Interviewer: The target is a cupin domain-containing protein: MPKVSRETASEAVSLEGLDVRTEHLEGGYSVCFESHSADADIAGLFKGLPDDRCQVPRWGYVLEGMIAFRFADGEETYVAGDAYYVPPGHTPVHYAGAEIVEFSPTEGLRETIAVVIGNLKSAGAAR

The starting antibody Fv, numbered sequentially along each chain, is: VH: EVKLVESGGGLVQPGGSLRLSCATSGFLFFLFPMAWVRQPPGKALEWLAFIDTEFADGTTDYSASVKGRFTISRDNSQSILYLQMNTLRAEDSATYYCARVLGGGNLENYWGQGTLVTVSA VL: QVLMTQTPLSLPVSLGDQASISCRSSQSLVSSNGNINLEWYLQKPGQSPKLLIYKASTRYSGVPDRFSGSGSGTDFTLKISRVEAEDLGVYYCFQSLHSPPTFGGGTKLEIK

This is the structural model for those sequences.
Amino acid sequence: MPKVSRETASEAVSLEGLDVRTEHLEGGYSVCFESHSADADIAGLFKGLPDDRCQVPRWGYVLEGMIAFRFADGEETYVAGDAYYVPPGHTPVHYAGAEIVEFSPTEGLRETIAVVIGNLKSAGAAR
Amino acid sequence: EVKLVESGGGLVQPGGSLRLSCATSGFLFFLFPMAWVRQPPGKALEWLAFIDTEFADGTTDYSASVKGRFTISRDNSQSILYLQMNTLRAEDSATYYCARVLGGGNLENYWGQGTLVTVSA
Amino acid sequence: QVLMTQTPLSLPVSLGDQASISCRSSQSLVSSNGNINLEWYLQKPGQSPKLLIYKASTRYSGVPDRFSGSGSGTDFTLKISRVEAEDLGVYYCFQSLHSPPTFGGGTKLEIK
Repeated sequence: MPKVSRETASEAVSLEGLDVRTEHLEGGYSVCFESHSADADIAGLFKGLPDDRCQVPRWGYVLEGMIAFRFADGEETYVAGDAYYVPPGHTPVHYAGAEIVEFSPTEGLRETIAVVIGNLKSAGAAR
Repeated sequence: EVKLVESGGGLVQPGGSLRLSCATSGFLFFLFPMAWVRQPPGKALEWLAFIDTEFADGTTDYSASVKGRFTISRDNSQSILYLQMNTLRAEDSATYYCARVLGGGNLENYWGQGTLVTVSA
Repeated sequence: QVLMTQTPLSLPVSLGDQASISCRSSQSLVSSNGNINLEWYLQKPGQSPKLLIYKASTRYSGVPDRFSGSGSGTDFTLKISRVEAEDLGVYYCFQSLHSPPTFGGGTKLEIK
């Protein structure tokens, strides 16, 4: 039975304020280990997705710190020790010091990451 | 730790100009909308100007009291917010604060300590 | 611009009193999705403002439960069940639903 940890995950994205380690699991789901080292409201990075929001459901657990998710009609904040489900139509807010593990469908995740990274690279080129 | 530090205030004559700066650290500045708010001595807070992120095309908005005279801008590479104030009047005398804005348009708890602008002959 | 009218302008109290502050807007602060876009801030002497209440009734993290907000539409109230010395200062209501965003005129909470 496979297991994965932050240190053994096969994919890595390291950007300003964000370190994400990802493994694609059998059954069409991926696990992400996220470390947030700066406050970031990443709503703008979802521009181009339906309603400019992430449409991928997320199941997660907060190991340290906190994370928030905003929806069209509200927001929810999760802190260390919380397990959470976040339905489609959200954007995350990262807070410095957060450590989380999160599961989501692989195909939707890849599509969303491609849009987010593309927007981030455009912002980096302008900077 | 999130920090916002305003600078550039001082004494200026009516009709003069000043440029205020807000140096930021501890957050990814380019991902946040930003605002300027002022408070004349002993008076109420007044919202002045807003600038969005590049993902909202850098959209700006101004109060009627400063529109056409003040310009908000940002330098995402240096993480600095600016307020160019032209054609200053005595009623522009105030402490000027910069503030980080939540994605819903709400002001946050992250404000600078302010910089004083005094416009007098 | 949306006019935000606070009453009273000055509210003298004794410590331990209940305090009530009113804010009235010239337009509804309820968005099309039913959210109420009204915030309350406290500015203590010599400090920048601090958020107390958002969405008319939701306390910001770390705000004591003696603070409560209520209201909808155009009429809003902030209540303090037992005033403490740390609660003294100027209270502002604020809206950002209608452009441009606007503050109320402020209510100074002070000792009798």

Designer: All structures and outcomes here are computed rather than measured, so real binding may differ.

Interviewer: Does the VH Leu28→Ser candidate bind more tightly than the starting sequence?

Designer: No, it is predicted to bind far less tightly. In CDR-H1, Leu28 rests against the target's Glu16, Ala38 and Ala40 and forms a backbone-to-backbone hydrogen bond with its Asp39. With serine, no reliable binding arrangement emerges. Serine has the same backbone groups, so the missing hydrophobic bulk is the likely cause.

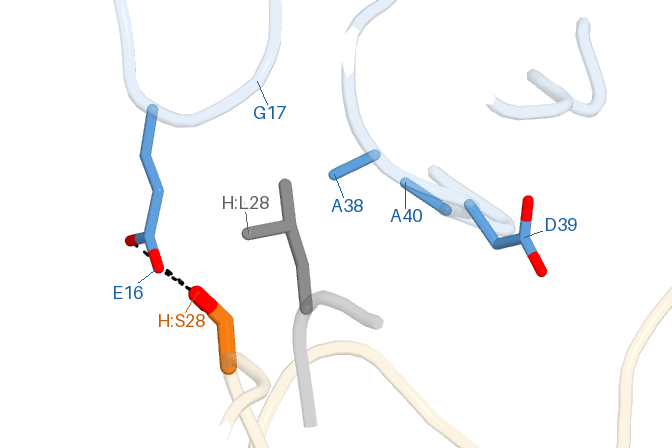
VH Leu28→Ser near target Glu16, Ala38, Asp39 and Ala40, with the old side chain gray, the new one orange and target residues blue. Here and below, any dashes link polar atoms that lie close in one sampled model; a bond that most other predictions lack is treated as absent in the text.

Interviewer: Does VH Phe30→Gln/Phe55→Thr gain or lose affinity?

Designer: It loses a great deal of predicted affinity. VH Phe30 lies against target Leu120, Ala123 and Arg127. VH Phe55 covers target Gly44, Leu45, Asn119 and Ala123, and its backbone hydrogen-bonds to Lys47. The candidate cannot be placed with confidence. Losing both rings probably removes important nonpolar contact, but their effects cannot be separated.

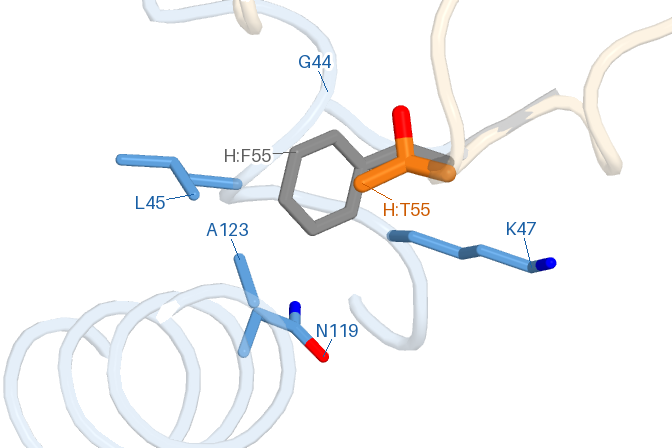
VH Phe55→Thr, overlaid on the parent's pose, beside target Gly44, Leu45, Lys47, Asn119 and Ala123.

Interviewer: What is your verdict on VH Pro33→Ser: a help, a hindrance or neither?

Designer: A predicted help, and this becomes the parent sequence. Neither residue at this CDR-H1 position keeps contact with the target. Elsewhere, VH Arg100 now packs against target Asp39, VL Asn33 meets target Asp73, and VL Asn35 hydrogen-bonds to that aspartate's backbone. Removing proline's backbone constraint may let the neighbouring loops settle differently.

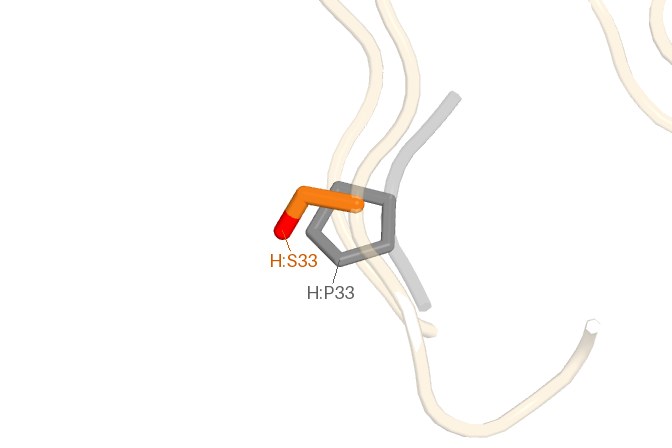
VH Pro33→Ser, with no target residue near enough to be drawn.

Interviewer: Will VH Gly26→Leu/Leu31→Arg let the antibody engage the target more strongly?

Designer: No, far less strongly in the prediction, with no dependable pose. In the parent, VH Gly26 only grazes target Asp39, while VH Leu31 sits against target Ala40 and Leu45. Arginine may bring an unwelcome charge to that nonpolar patch, or replacing glycine may strain the loop.

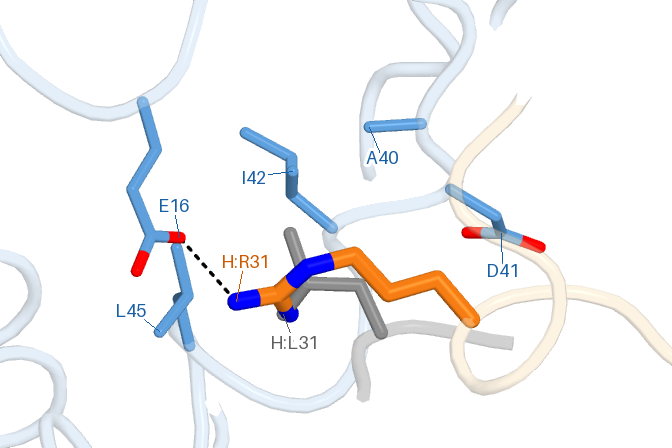
VH Leu31→Arg among target Glu16, Ala40, Asp41, Ile42 and Leu45.

Interviewer: Is VH Leu31→His/Phe55→His a favourable change?

Designer: No, it is computed to be highly unfavourable, and its placement is uncertain. In the parent, both residues touch target Leu45, with VH Leu31 also reaching Ala40 and VH Phe55 reaching Gly44, Asn119 and Ala123. Histidine's polar ring may fit this surface poorly, though either mutation could account for the loss.

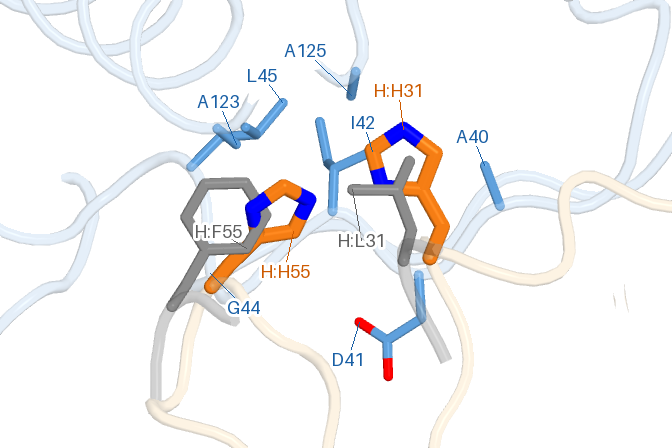
VH Leu31→His/Phe55→His with target Ala40, Gly44, Leu45 and Ala123.

Interviewer: Would you expect VL Ser31→Leu to bind less well than the parent sequence?

Designer: No, comparable binding is expected, and the parent stays as it is. This CDR-L1 serine just brushes target Asp73, and leucine makes no lasting contact. The position seems peripheral, offering a larger hydrophobic group nothing to rest on.

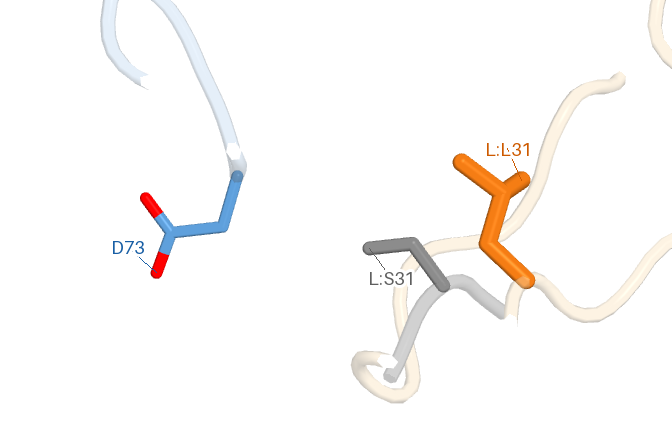
VL Ser31→Leu beside target Asp73.

Interviewer: Does VH Arg100→His/VL Ser31→Thr bind more tightly than the parent sequence?

Designer: No, predicted binding is much weaker, and no trustworthy complex forms. Arg100, in CDR-H3, lies against target Asp39 and forms a salt bridge with it. Histidine is shorter and mostly uncharged, so it is unlikely to replace that pairing. Since VL Ser31 hardly touches target Asp73 and tolerates leucine, I suspect the lost arginine, although this candidate does not isolate it.

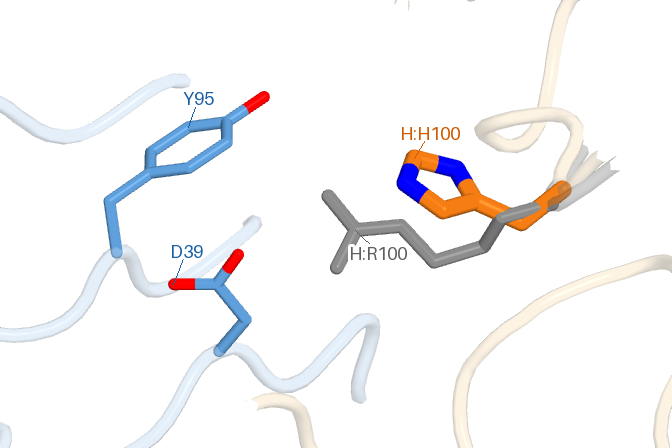
VH Arg100→His, overlaid on the parent's pose, near target Asp39 and Tyr95.

Interviewer: Does VH Phe55→Gln/Gly104→Ser gain or lose affinity?

Designer: It gains predicted affinity, and both mutations enter the parent sequence. In CDR-H2, Gln55 keeps the contacts with target Gly44 and Leu45, and its backbone regains the starting design's hydrogen bond to Lys47. It gives up target Asn119 and Ala123, and VH Glu54 also stops packing against Ala123. In CDR-H3, Ser104 skims target Arg70, where glycine had no steady contact. A ring at VH position 55 thus appears dispensable, but neither mutation can take the credit alone.

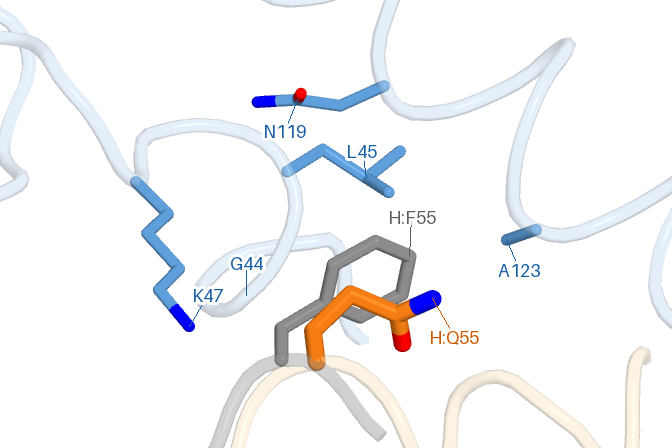
VH Phe55→Gln with target Gly44, Leu45, Lys47, Asn119 and Ala123.

Interviewer: Is VL Lys55→Asn a help, a hindrance or neither?

Designer: A hindrance, by the prediction. This CDR-L2 lysine hydrogen-bonds to the backbone of target Glu75 and forms a salt bridge with Glu76. Asparagine holds neither, probably because it lacks the reach and charge for this acidic stretch. VH Gly103 gains a backbone hydrogen bond to target Asp41, which apparently does not compensate.

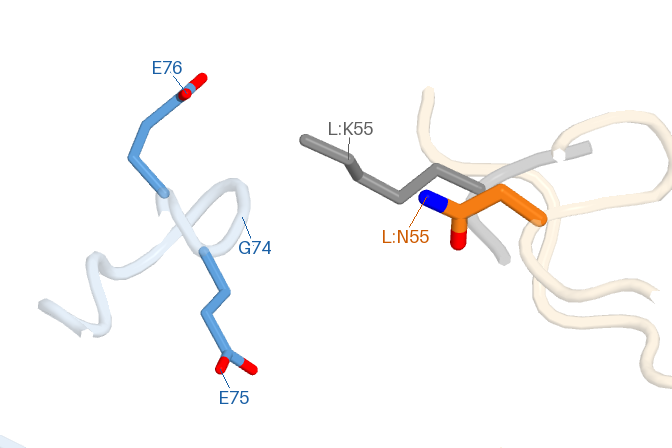
VL Lys55→Asn near target Gly74, Glu75 and Glu76.

Interviewer: Will VH Phe32→Asn let the antibody engage more strongly?

Designer: No, modelled engagement is far weaker. In CDR-H1, Phe32 spreads across target Asp39, Ala40 and Asp41, and with asparagine the antibody finds no convincing position. Although this target loop is acidic, it seems to need a broad ring to lie against, which a small amide cannot supply.

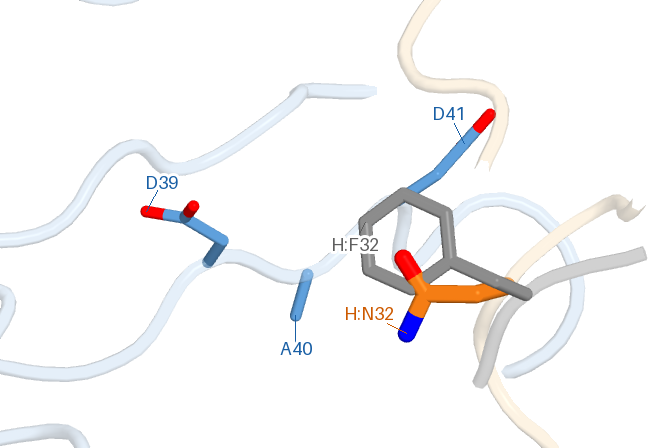
VH Phe32→Asn beside target Asp39, Ala40 and Asp41.

Interviewer: Is VH Leu102→Asn favourable for binding?

Designer: No, it is predicted to be very unfavourable, leaving the pose unresolved. Leu102, in CDR-H3, nestles against target Arg70 and Val93. Valine and the hydrocarbon stretch of arginine can offer a nonpolar surface, which plausibly suits leucine much better than the similarly shaped but polar asparagine.

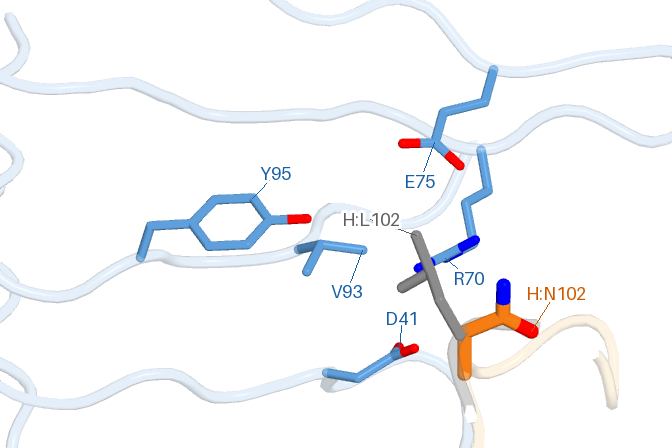
VH Leu102→Asn among target Asp41, Arg70, Glu75, Val93 and Tyr95.

Interviewer: Would you expect VH Leu102→Phe to bind less well than the parent sequence?

Designer: Yes, it is predicted to bind less well, though the loss is smaller than with asparagine. Phenylalanine keeps target Val93 but trades Arg70 for Ala68 and Glu75. Together, these candidates suggest that hydrophobic character matters most here, and that leucine's size and shape fit better than a ring.

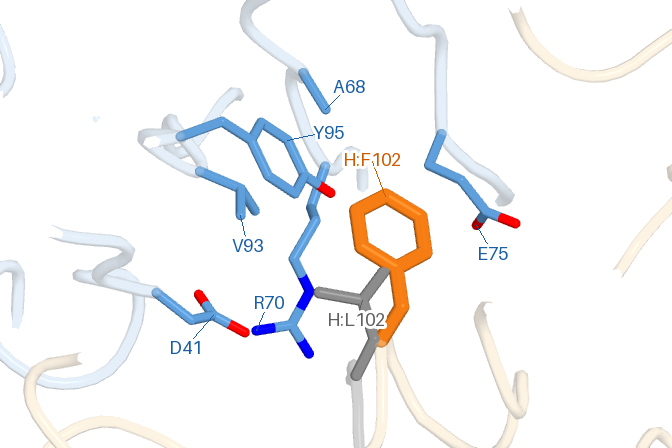
VH Leu102→Phe among target Ala68, Arg70, Glu75 and Val93.

Interviewer: Does VH Glu54→Gln bind more tightly than the parent sequence?

Designer: Yes, it is predicted to bind more tightly, and it becomes the new parent. This CDR-H2 glutamate lightly touches target Ala126, and glutamine lightly touches Ala123 and Ala126. Such faint contacts do not explain the gain. Removing a negative charge near the end of a target helix may help, but that is conjecture.

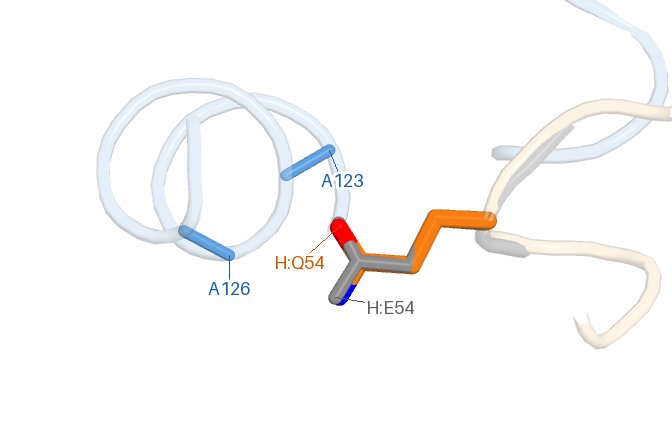
VH Glu54→Gln near target Ala123 and Ala126.

Interviewer: Does VH Phe27→Tyr/Leu31→Trp gain or lose affinity?

Designer: It suffers a large loss of computed affinity. VH Tyr27 drops phenylalanine's contact with target Asp39. Where VH Leu31 touches target Leu45, tryptophan also reaches Ala40, Ile42 and Leu120 and makes a backbone-to-backbone hydrogen bond with Asp41. The pose shifts: VH Asp52 forms a salt bridge with target Arg70, VH Thr53 meets target Asp41, and VH Leu102 meets target Asp39. Meanwhile, VH Leu28 loses target Ala38, Ala40 and its hydrogen bond with Asp39. The new contacts seem not to repay that disruption, whichever mutation causes it.

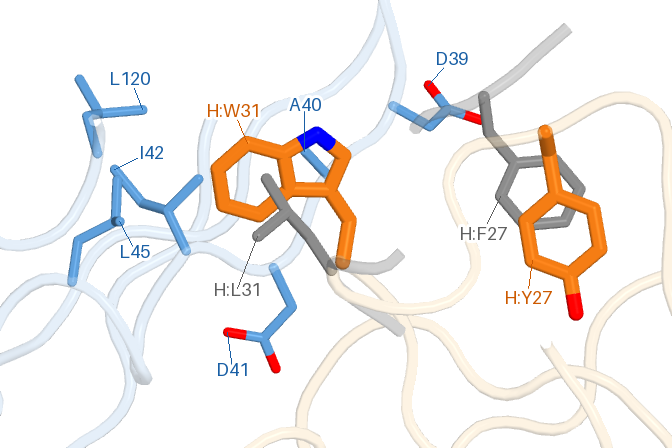
VH Phe27→Tyr/Leu31→Trp with target Asp39, Ala40, Asp41, Ile42, Leu45 and Leu120.

Interviewer: What is your verdict on VH Gln55→Ala?

Designer: A hindrance to predicted binding. Alanine still touches target Gly44, but loses Leu45 and the backbone hydrogen bond to Lys47. Ser77, in the VH framework, also parts from target Arg127. The position appears to benefit from a side chain long enough to reach target Leu45.

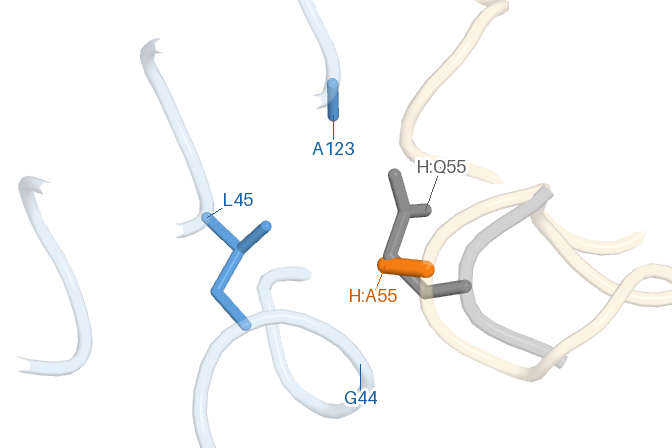
VH Gln55→Ala beside target Gly44, Leu45 and Ala123.

Interviewer: Will VH Phe30→Trp let the antibody engage more strongly?

Designer: No, it is expected to engage much less strongly. In CDR-H1, Phe30 fits against target Leu120, Ala123, Gly124 and Arg127. Tryptophan exchanges Gly124 for Leu45 and keeps the rest. However, VH Gln55 loses its hydrogen bond to target Lys47, and VH Ser77 loses target Arg127. The larger ring may nudge nearby parts of the interface out of place.

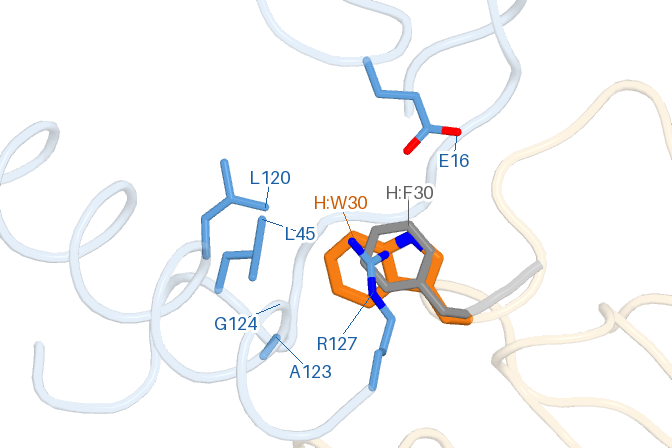
VH Phe30→Trp among target Leu45, Leu120, Ala123, Gly124 and Arg127.

Interviewer: Which sequence is best overall?

Designer: The one carrying VH Pro33→Ser/Glu54→Gln/Phe55→Gln/Gly104→Ser, with VL unchanged. It is predicted to bind far better than the start, and its interface is modelled with confidence: VH: EVKLVESGGGLVQPGGSLRLSCATSGFLFFLFSMAWVRQPPGKALEWLAFIDTQQADGTTDYSASVKGRFTISRDNSQSILYLQMNTLRAEDSATYYCARVLGSGNLENYWGQGTLVTVSA VL: QVLMTQTPLSLPVSLGDQASISCRSSQSLVSSNGNINLEWYLQKPGQSPKLLIYKASTRYSGVPDRFSGSGSGTDFTLKISRVEAEDLGVYYCFQSLHSPPTFGGGTKLEIK

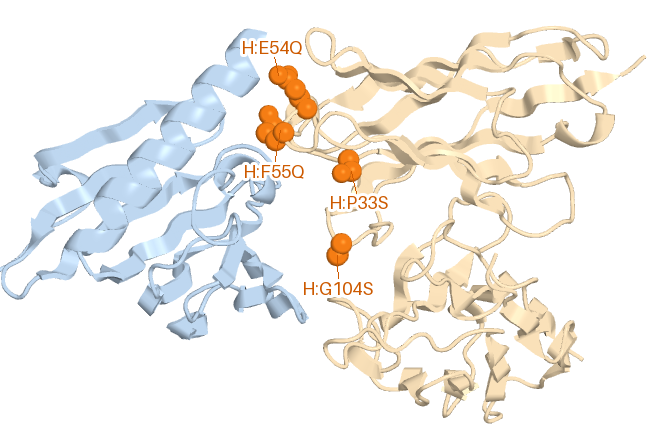
The whole final complex, with the target pale blue, the antibody pale orange and side chains that differ from the start as orange spheres.

Interviewer: What does this target want from a binder?

Designer: The predictions favor a closely fitted, hydrophobic CDR-H1. That means VH Phe27, Leu28 and Phe32 along the target's Ala38 to Asp41 loop, VH Leu31 against target Leu45, and VH Phe30 against the target helix bearing Leu120 and Ala123. In CDR-H3, they favor Leu102 against target Val93. Single mutations support VH Leu28, Phe30, Phe32 and Leu102, while the evidence for Phe27 and Leu31 comes from paired changes.

Around that core, they favor long, positive side chains facing acidic patches: VL Lys55 near target Glu75 and Glu76 and, less certainly, VH Arg100 at target Asp39. They also prefer serine to proline at VH position 33, neutral glutamine to glutamate at 54, and glutamine at 55 together with serine at 104.

The changes to avoid, on these predictions, are small polar replacements in the hydrophobic core, trimming VH position 55 to alanine, and larger side chains at VH positions 30 and 102. The modelled gains come from modest polar changes around the core, with its leucines and phenylalanines left in place.